# Side-chain swaps in an antibody Fv against a stress-response barrel protein

The target was a stress-response A/B barrel domain-containing protein from Bacillales.

Target sequence: MYEHLVVFRFNEQYKPGNGEQLVQTLLALKDSIPGIVELTAGVNETEETENIHGYTLGLRVTFSDQEALRKYGPHPAHQHFVGLLEGIIENVVVVDYPVF

Starting Fv, numbered sequentially along each chain: VH: QVQLQQWGAGLLKPSETLSLTCAVYGGSLRGYYWSWIRQPPGKGLEWIGEIYHSGLADYNPSLKSRVTMSVDTSKNQFSLKVSSVTAADTAVYFCARVDNFWRDMDVWGKGTTVTVSS VL: QSVLTQPPSASGTPGQRVSISCSGSSSHDEGTLVWWYQQLPGTAPKLLIFANSMRPSGVPDRFSGSKSGTSASLAISGLRSEDEADYYCAAIDNITMAYVFGTGTKVTVL

Predicted structure:
């Protein structure tokens, strides 16, 4: 299996209602995109405020294999989600690793 | 400040195999997809395919039967082979970096002109 | 495989606004993202716009992208002589998952 972790940093145009819409769209990807074993998303609620660095939304996707991960990016449902970031996104950080 | 340098044979005869290599400087192969794109004289851009640092590749369906890509992580390089070339394979060939999340091609090589004699 | 159609040419005088359309089949609907590339004569393409309207660092804000339904547009405001180039849209084909470049538009500054 393969883990795909993403954290999102938004610009000043981002509002709290955006976070709820983004989380719901991300949660729906599990049923829309083949090869997703598990998917979680949520607003950052850490008490380690010095370690946030502006990143307020997290995504975790577990893929069945590396092929499923590779096909995830171009999938129309994922492209729709990426389109919702238009005008509000500042940066993303991505971490991928195998799970044995 | 990632830079791509590409090379390979520029003049081929029909039926030969085109072989091009692209070296990555100022960064690593890891964490990105790596693509080859070609442009016939006076024509538009054609995506050939992309390869991940693991060796997993995806190809343009119209070329898939003749194309292979590979990576050499020890040399920080990736390569293209096109078998059984014809005059239709005459083009400038570019290598490019593909961002994993945004899927844009944000860094390009300068191009290698390949001519297949008639 | 789908085709992304662009006008073969567009022109304007310095200071004018030029727009380039990019249209695909119905399989390239509102869920499909569009990229734009600029290619100056004799050079490699350069990323100009990603994800419909986003500009990478270093691209002037006189370049703007938009998308509505199956149609996307690149606009160049305040046209300059250095904008004379070929412009390509791109998208991912929803059926083949292949990266597809548009037919290209040559912009001439009169």
């Amino acid at each position: 299996m393969y883990e795909h972790l993403v954290v999102f940093r938004f610009n000043e145009q981002y509002k709290p209602g955006n976070g709820e819409q983004l989380v719901q769209t991300l949660l729906a990807l599990k049923d829309s995109i083949p090869g997703i074993v598990e998917l979680t998303a949520g607003v950052n609620e850490t008490e380690e405020t010095e370690n946030i660095h502006g990143y307020t939304l997290g995504l975790r996707v577990t893929f069945s294999d590396q092929e499923a991960l590779r096909k995830y990016g171009p999938h129309p449902a994922h492209q729709h989600f990426v389109g919702l970031l238009e005008g509000i996104i500042e940066n993303v950080v991505v971490v991928d690793y195998p799970v044995f | 400040q990632v830079q791509l340098q590409q090379w390979g044979a520029g003049l081929l005869k029909p039926s030969e195999t085109l072989s091009l290599t692209c070296a990555v400087y100022g960064g690593s192969l890891r964490g990105y997809y790596w693509s080859w794109i070609r442009q016939p004289p006076g024509k538009g851009l054609e995506w050939i395919g992309e390869i991940y640092h693991s060796g997993l590749a995806d190809y343009n369906p119209s070329l898939k039967s003749r194309v292979t890509m590979s990576v050499d992580t020890s040399k920080n390089q990736f390569s293209l082979k096109v078998s059984s070339v014809t005059a239709a394979d005459t083009a400038v060939y570019f290598c490019a970096r593909v961002d994993n999340f945004w899927r844009d091609m944000d860094v390009w090589g300068k191009g290698t002109t390949v001519t297949v004699s008639s | 495989q789908s085709v992304l159609t662009q006008p073969p040419s567009a022109s304007g005088t310095p200071g004018q606004r030029v727009s380039i359309s990019c249209s695909g089949s119905s399989s390239h609907d509102e869920g499909t993202l569009v990229w734009w590339y600029q290619q100056l004569p004799g050079t490699a393409p350069k990323l100009l716009i990603f994800a419909n309207s986003m500009r990478p660092s270093g691209v002037p804000d006189r370049f703007s992208g938009s998308k509505s339904g199956t149609s996307a547009s690149l606009a160049i405001s305040g046209l300059r002589s250095e904008d004379e180039a070929d412009y390509y849209c791109a998208a991912i084909d929803n059926i083949t998952m292949a990266y597809v470049f548009g037919t290209g538009t040559k912009v001439t500054v009169l």

All structures and effects on binding were predicted by computer rather than measured.

## The binder opposite target Q79, Q66 and E86

The first variant carried light-chain L33I, in CDR-L1. The leucine lay against target Q79 and V82, and its backbone hydrogen-bonded to Q79. The swap was predicted to be strongly unfavorable for binding. The variant could not be placed reliably on the target, so its contacts offered no explanation. Isoleucine branches closer to the backbone than leucine, and the site may be sensitive to that difference in shape.

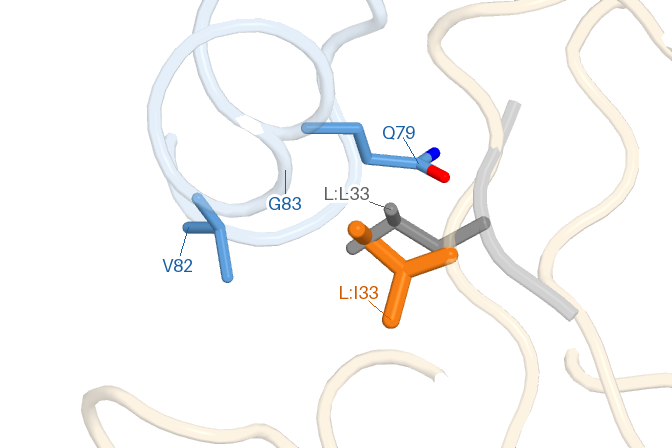
Light-chain L33I beside target Q79, V82 and G83, with the old side chain in gray, the new one in orange and target residues in blue. Dashes in these pictures mark polar contacts in a single prediction; the description keeps to bonds found in a majority of the models.

Heavy-chain S54I replaced a CDR-H2 serine that hydrogen-bonded to target Q66. Predicted binding stayed about level. The isoleucine rested against Q66, heavy-chain L56 reached target R70 and light-chain I92 reached target Q79, while heavy-chain N100 lost a hydrogen bond to target D96. The added packing may have offset the lost bonds, and the swap was not kept.

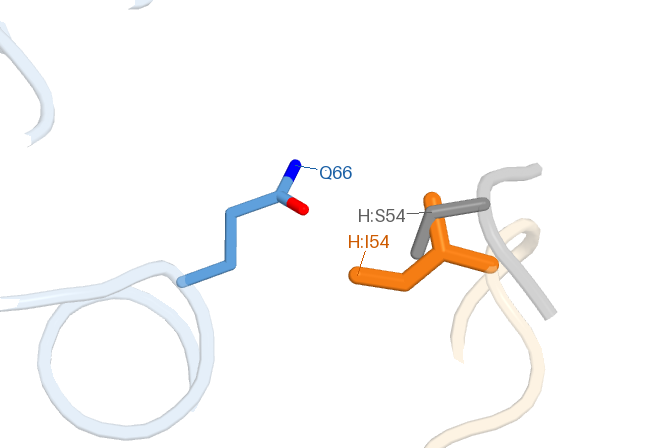
Heavy-chain S54I beside target Q66.

Light-chain S53R, in CDR-L2, replaced a serine that touched target E86 and hydrogen-bonded to it. In the prediction, this sequence bound the target more loosely. Arginine might seem a natural partner for glutamate, but the modelled complex was too uncertain to show whether they paired. The starting design remained the running best.

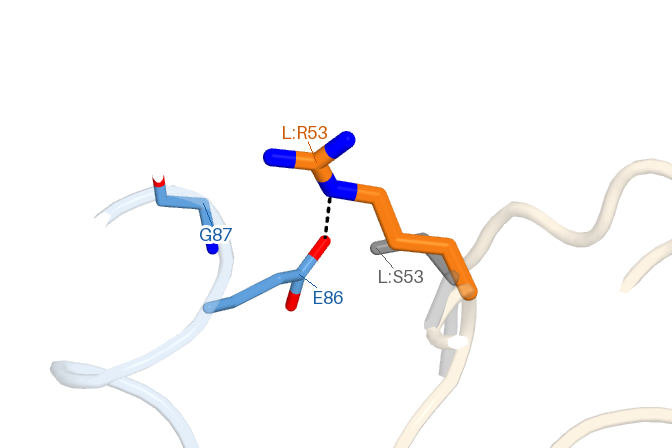
Light-chain S53R near target E86 and G87.

## The light chain against target V82

Light-chain A51V enlarged a CDR-L2 alanine that only grazed target E86. The resulting complex was predicted to hold together more tightly than the running best. Valine made contact with target V82, and heavy-chain L56 gained contact with target R70. The two extra methyl groups probably filled space beside a nonpolar part of the target helix. The swap was carried forward.

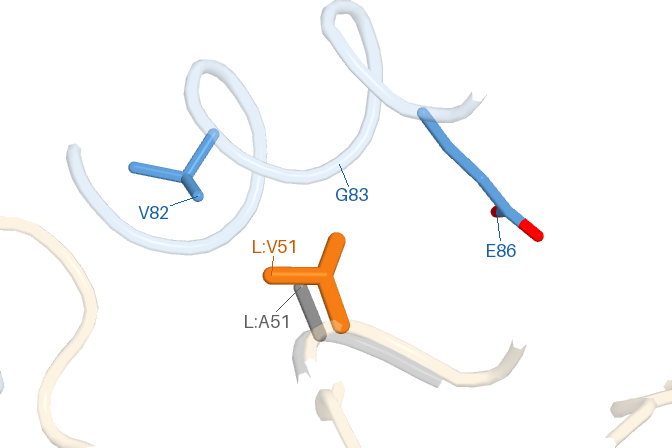
Light-chain A51V with target V82, G83 and E86.

Light-chain V51F then put an aromatic ring in place of the valine touching target V82. Following this swap, the binder was expected to bind far less tightly. Phenylalanine still met V82, but heavy-chain W102 no longer did, which suggested that the ring crowded a surface shared by both chains. Valine was retained.

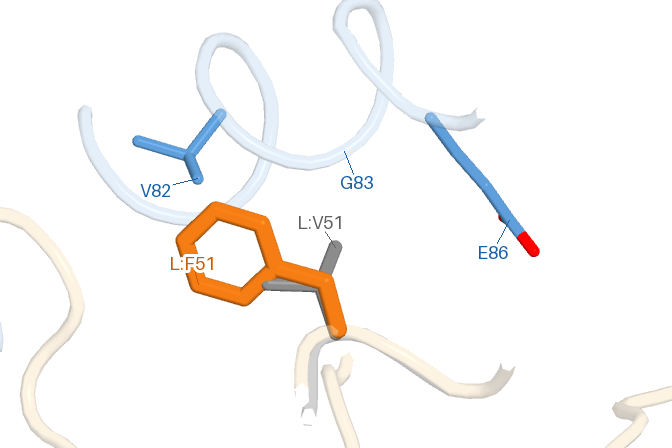
Light-chain V51F with target V82, G83 and E86.

Light-chain L33Q introduced a polar amide where leucine lay against target Q79 and V82. The swap was computed to be unfavorable for binding and was dropped. Glutamine kept both contacts and added a hydrogen bond to Q79. That bond apparently did not repay the loss of leucine's nonpolar fit, perhaps because an amide must shed water to enter an interface.

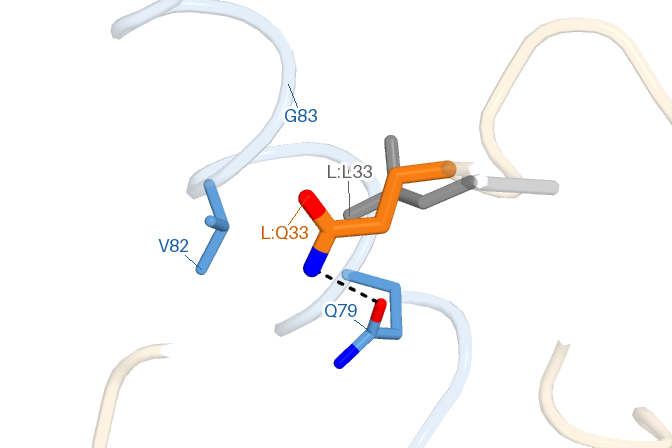
Light-chain L33Q beside target Q79, V82 and G83.

## Around the charges of target R70 and E86

Heavy-chain Y52S removed a CDR-H2 ring that, in the running best, leaned on target R70. Predicted binding rose, and this variant became the running best. The serine hardly reached R70, and hydrogen bonds were lost from heavy-chain Y33 to the R70 backbone and from heavy-chain S54 to target Q66. These losses did not explain the gain, although a smaller residue may have relieved crowding.

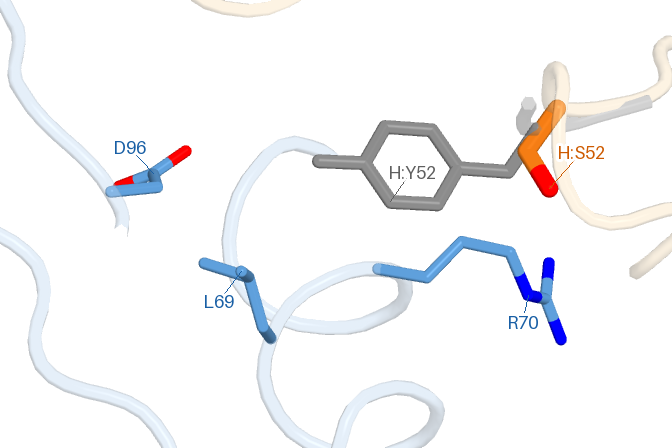
Heavy-chain Y52S with target L69, R70 and D96.

Light-chain S53D placed an acid at the serine that hydrogen-bonded to target E86. As modelled, this sequence bound more loosely, and it was set aside. Aspartate still touched E86, but the hydrogen bond gave way to two neighboring negative charges. Repulsion probably contributed, though the earlier arginine result suggested a broader preference for a small, neutral side chain.

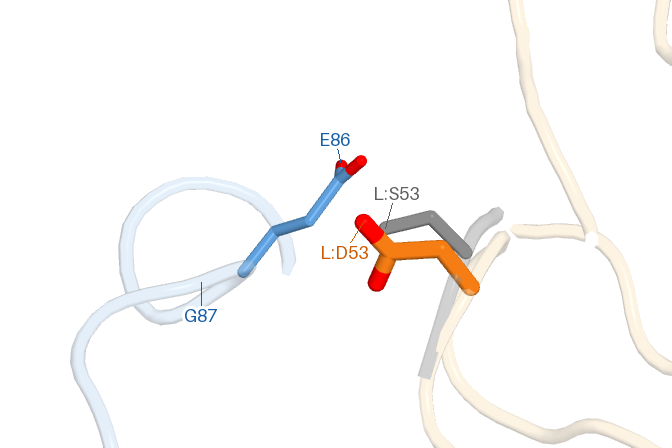
Light-chain S53D near target E86 and G87.

Heavy-chain L56W enlarged a CDR-H2 leucine that contacted target Q66, E67 and R70. The complex was predicted to be less tightly bound than the running best. Tryptophan kept only the R70 contact, and heavy-chain S54 gained a hydrogen bond to that arginine while heavy-chain D58 lost its salt bridge to it. The bulky ring may have disturbed this charge pair. Leucine stayed.

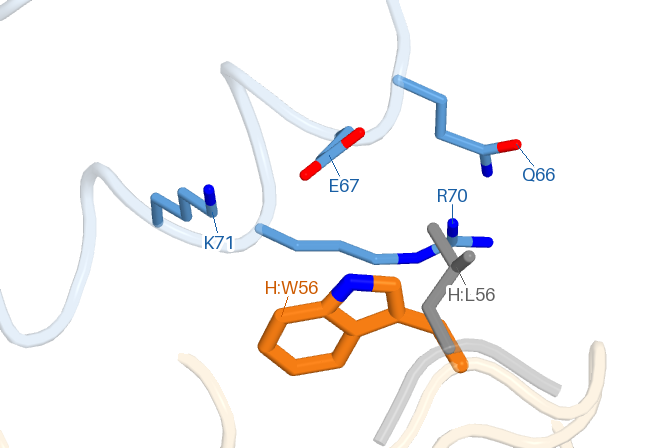
Heavy-chain L56W with target Q66, E67, R70 and K71.

The next variant combined heavy-chain A57V, in CDR-H2, with heavy-chain N100S, in CDR-H3. The alanine only brushed target R70, and the asparagine by then had no consistent target contact. With both swaps, the binder was expected to bind more tightly, and both were carried forward. Neither new residue engaged the target more than its predecessor, but heavy-chain D58 now nestled against R70. The effect was probably indirect and could not be assigned to either swap alone.

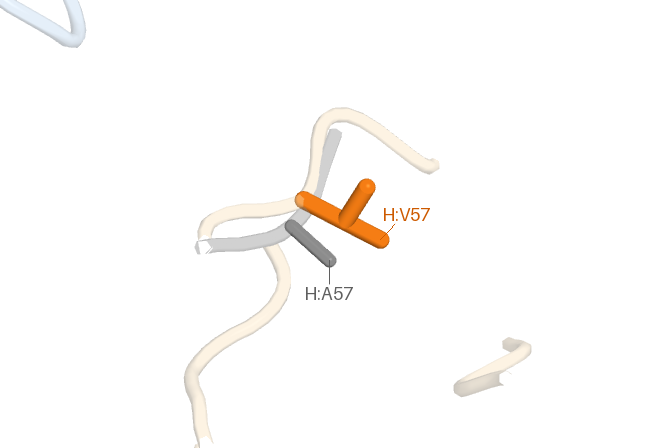
Heavy-chain A57V, with no target residue close enough to be drawn.

## The CDR3 loops and their neighbors

Light-chain I92F changed a CDR-L3 isoleucine that sat against target P74. The swap was predicted to be highly unfavorable for binding and was not kept. Phenylalanine still touched P74, but light-chain M97 lost its contacts with target P74 and H75. The larger ring seemed to hold its place at a neighbor's expense.

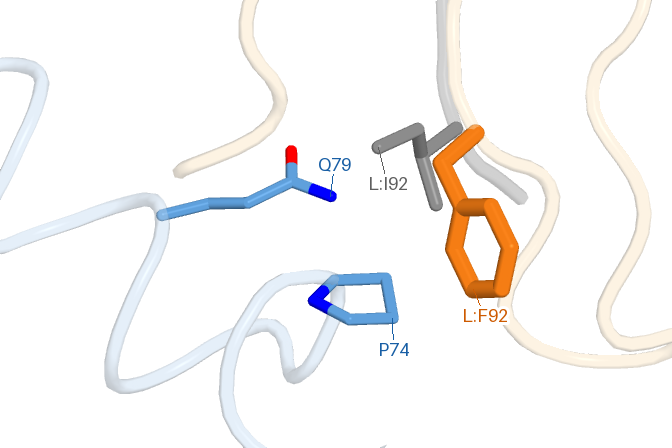
Light-chain I92F beside target P74 and Q79.

Heavy-chain R103T, in CDR-H3, was paired with light-chain V51I. The arginine made only glancing contact with target Q79, whereas the valine rested on target V82 and E86. Computed binding dropped, and neither swap was retained. Both new residues made much the same contacts as before, and the backbone of heavy-chain V57 gained a hydrogen bond to target R70. The contacts did not explain the decline or show which swap caused it.

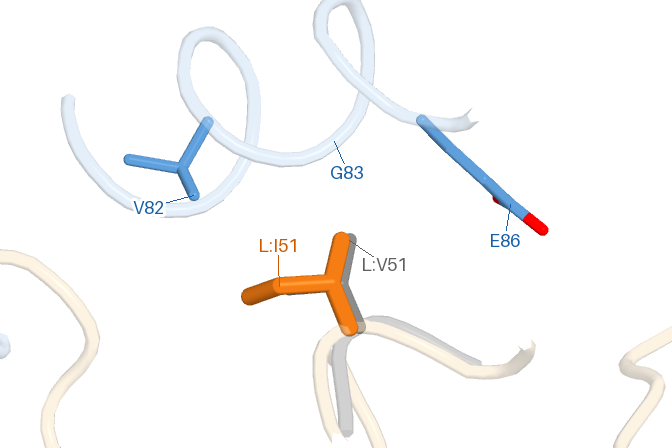
Light-chain V51I with target V82, G83 and E86.

Heavy-chain W102F trimmed a CDR-H3 tryptophan that covered target V82, L85 and I89. In the model, this sequence bound with roughly unchanged tightness. Phenylalanine kept V82 and I89 and traded L85 for target V92, so this hydrophobic patch appeared to accept either aromatic side chain. The running best kept its tryptophan.

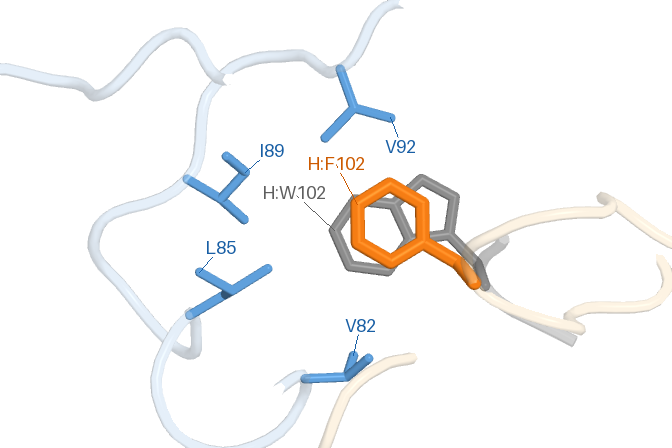
Heavy-chain W102F among target V82, L85, I89 and V92.

## CDR-L1 and the CDR2 loops

Light-chain L33H put an imidazole ring in place of the leucine adjoining target Q79 and V82. The predicted complex was far less tightly bound than the running best, so leucine remained. Histidine preserved both contacts and hydrogen-bonded to Q79, and both it and light-chain V51 reached target G83. Taken with the isoleucine and glutamine variants, this suggested that leucine's shape and nonpolar character mattered more than added contacts.

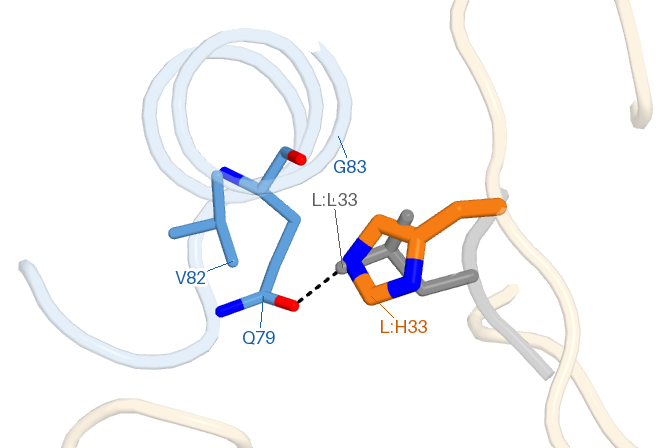
Light-chain L33H beside target Q79, V82 and G83.

Heavy-chain V57E introduced a negative charge at a valine that scarcely touched target R70. Following the swap, the binder was expected to bind about as tightly as the running best. Glutamate likewise only skimmed R70 and formed no salt bridge, probably because this side chain lay too far from the target. The swap was not adopted.

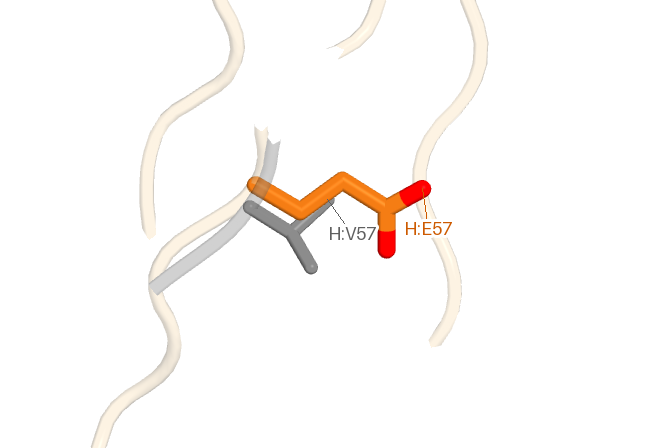
Heavy-chain V57E, with no target residue near enough to appear.

Heavy-chain L56Y was combined with light-chain S53K. The leucine contacted target Q66, and the serine touched and hydrogen-bonded to target E86. The sequence containing both swaps was predicted to bind much more loosely, and neither was kept. Lysine formed a salt bridge with E86, tyrosine shifted onto target R70, and hydrogen bonds appeared from heavy-chain S54 to R70 and from the light-chain L33 backbone to target Q79. However, heavy-chain D58 lost both its packing and its salt bridge with R70, and heavy-chain F101 lost target F8. The broken salt bridge echoed heavy-chain L56W, but either swap could have contributed to the decline.

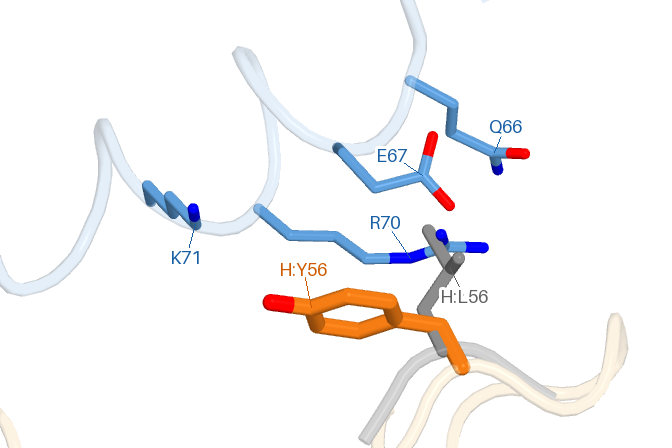
Heavy-chain L56Y with target Q66, E67, R70 and K71.

## The interface as a whole

The best design overall carried light-chain A51V and heavy-chain Y52S, A57V and N100S. Its predicted binding was far better than that of the starting design, and its interface was modelled with confidence.

Final Fv: VH: QVQLQQWGAGLLKPSETLSLTCAVYGGSLRGYYWSWIRQPPGKGLEWIGEISHSGLVDYNPSLKSRVTMSVDTSKNQFSLKVSSVTAADTAVYFCARVDSFWRDMDVWGKGTTVTVSS VL: QSVLTQPPSASGTPGQRVSISCSGSSSHDEGTLVWWYQQLPGTAPKLLIFVNSMRPSGVPDRFSGSKSGTSASLAISGLRSEDEADYYCAAIDNITMAYVFGTGTKVTVL

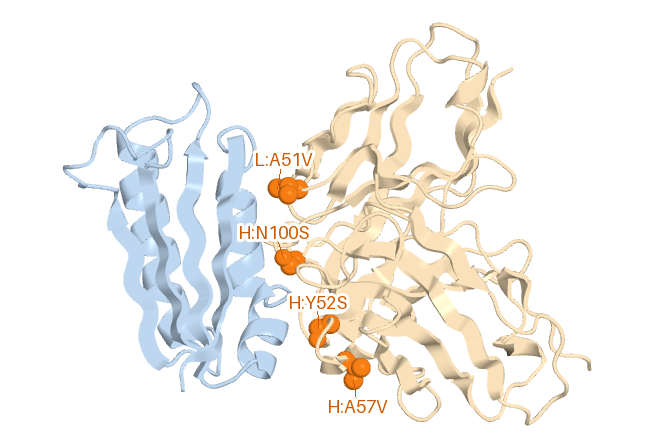
The final complex, with the target in pale blue, the binder in pale orange and side chains that differ from the start as orange spheres.

The predictions favored a binder that covered the target's hydrophobic patch of F8, V82, L85, I89 and V92 with aromatic residues at heavy-chain 101 and 102, the latter either tryptophan or phenylalanine. Beside target V82, they favored closely fitted aliphatic residues: leucine at light-chain 33 and valine at light-chain 51. Light-chain I92, N94 and M97 lined the target's P74 to P76 stretch, and light-chain M54 lay against target E86 and I89.

The target's charges called for different partners. E86 was best served by a small, neutral hydrogen-bond donor, light-chain S53. R70 paired with heavy-chain D58 and rested against heavy-chain Y33, with serine preferred to tyrosine at heavy-chain 52. Heavy-chain 54 and 57 tolerated the alternatives tried.

The predictions disfavored aromatic rings at light-chain 51 and 92 and heavy-chain 56, charge of either sign at light-chain 53, and every replacement tried at light-chain 33. A new hydrogen bond or salt bridge did not by itself improve predicted binding, and the preferred side chains were generally those that left room for their neighbors.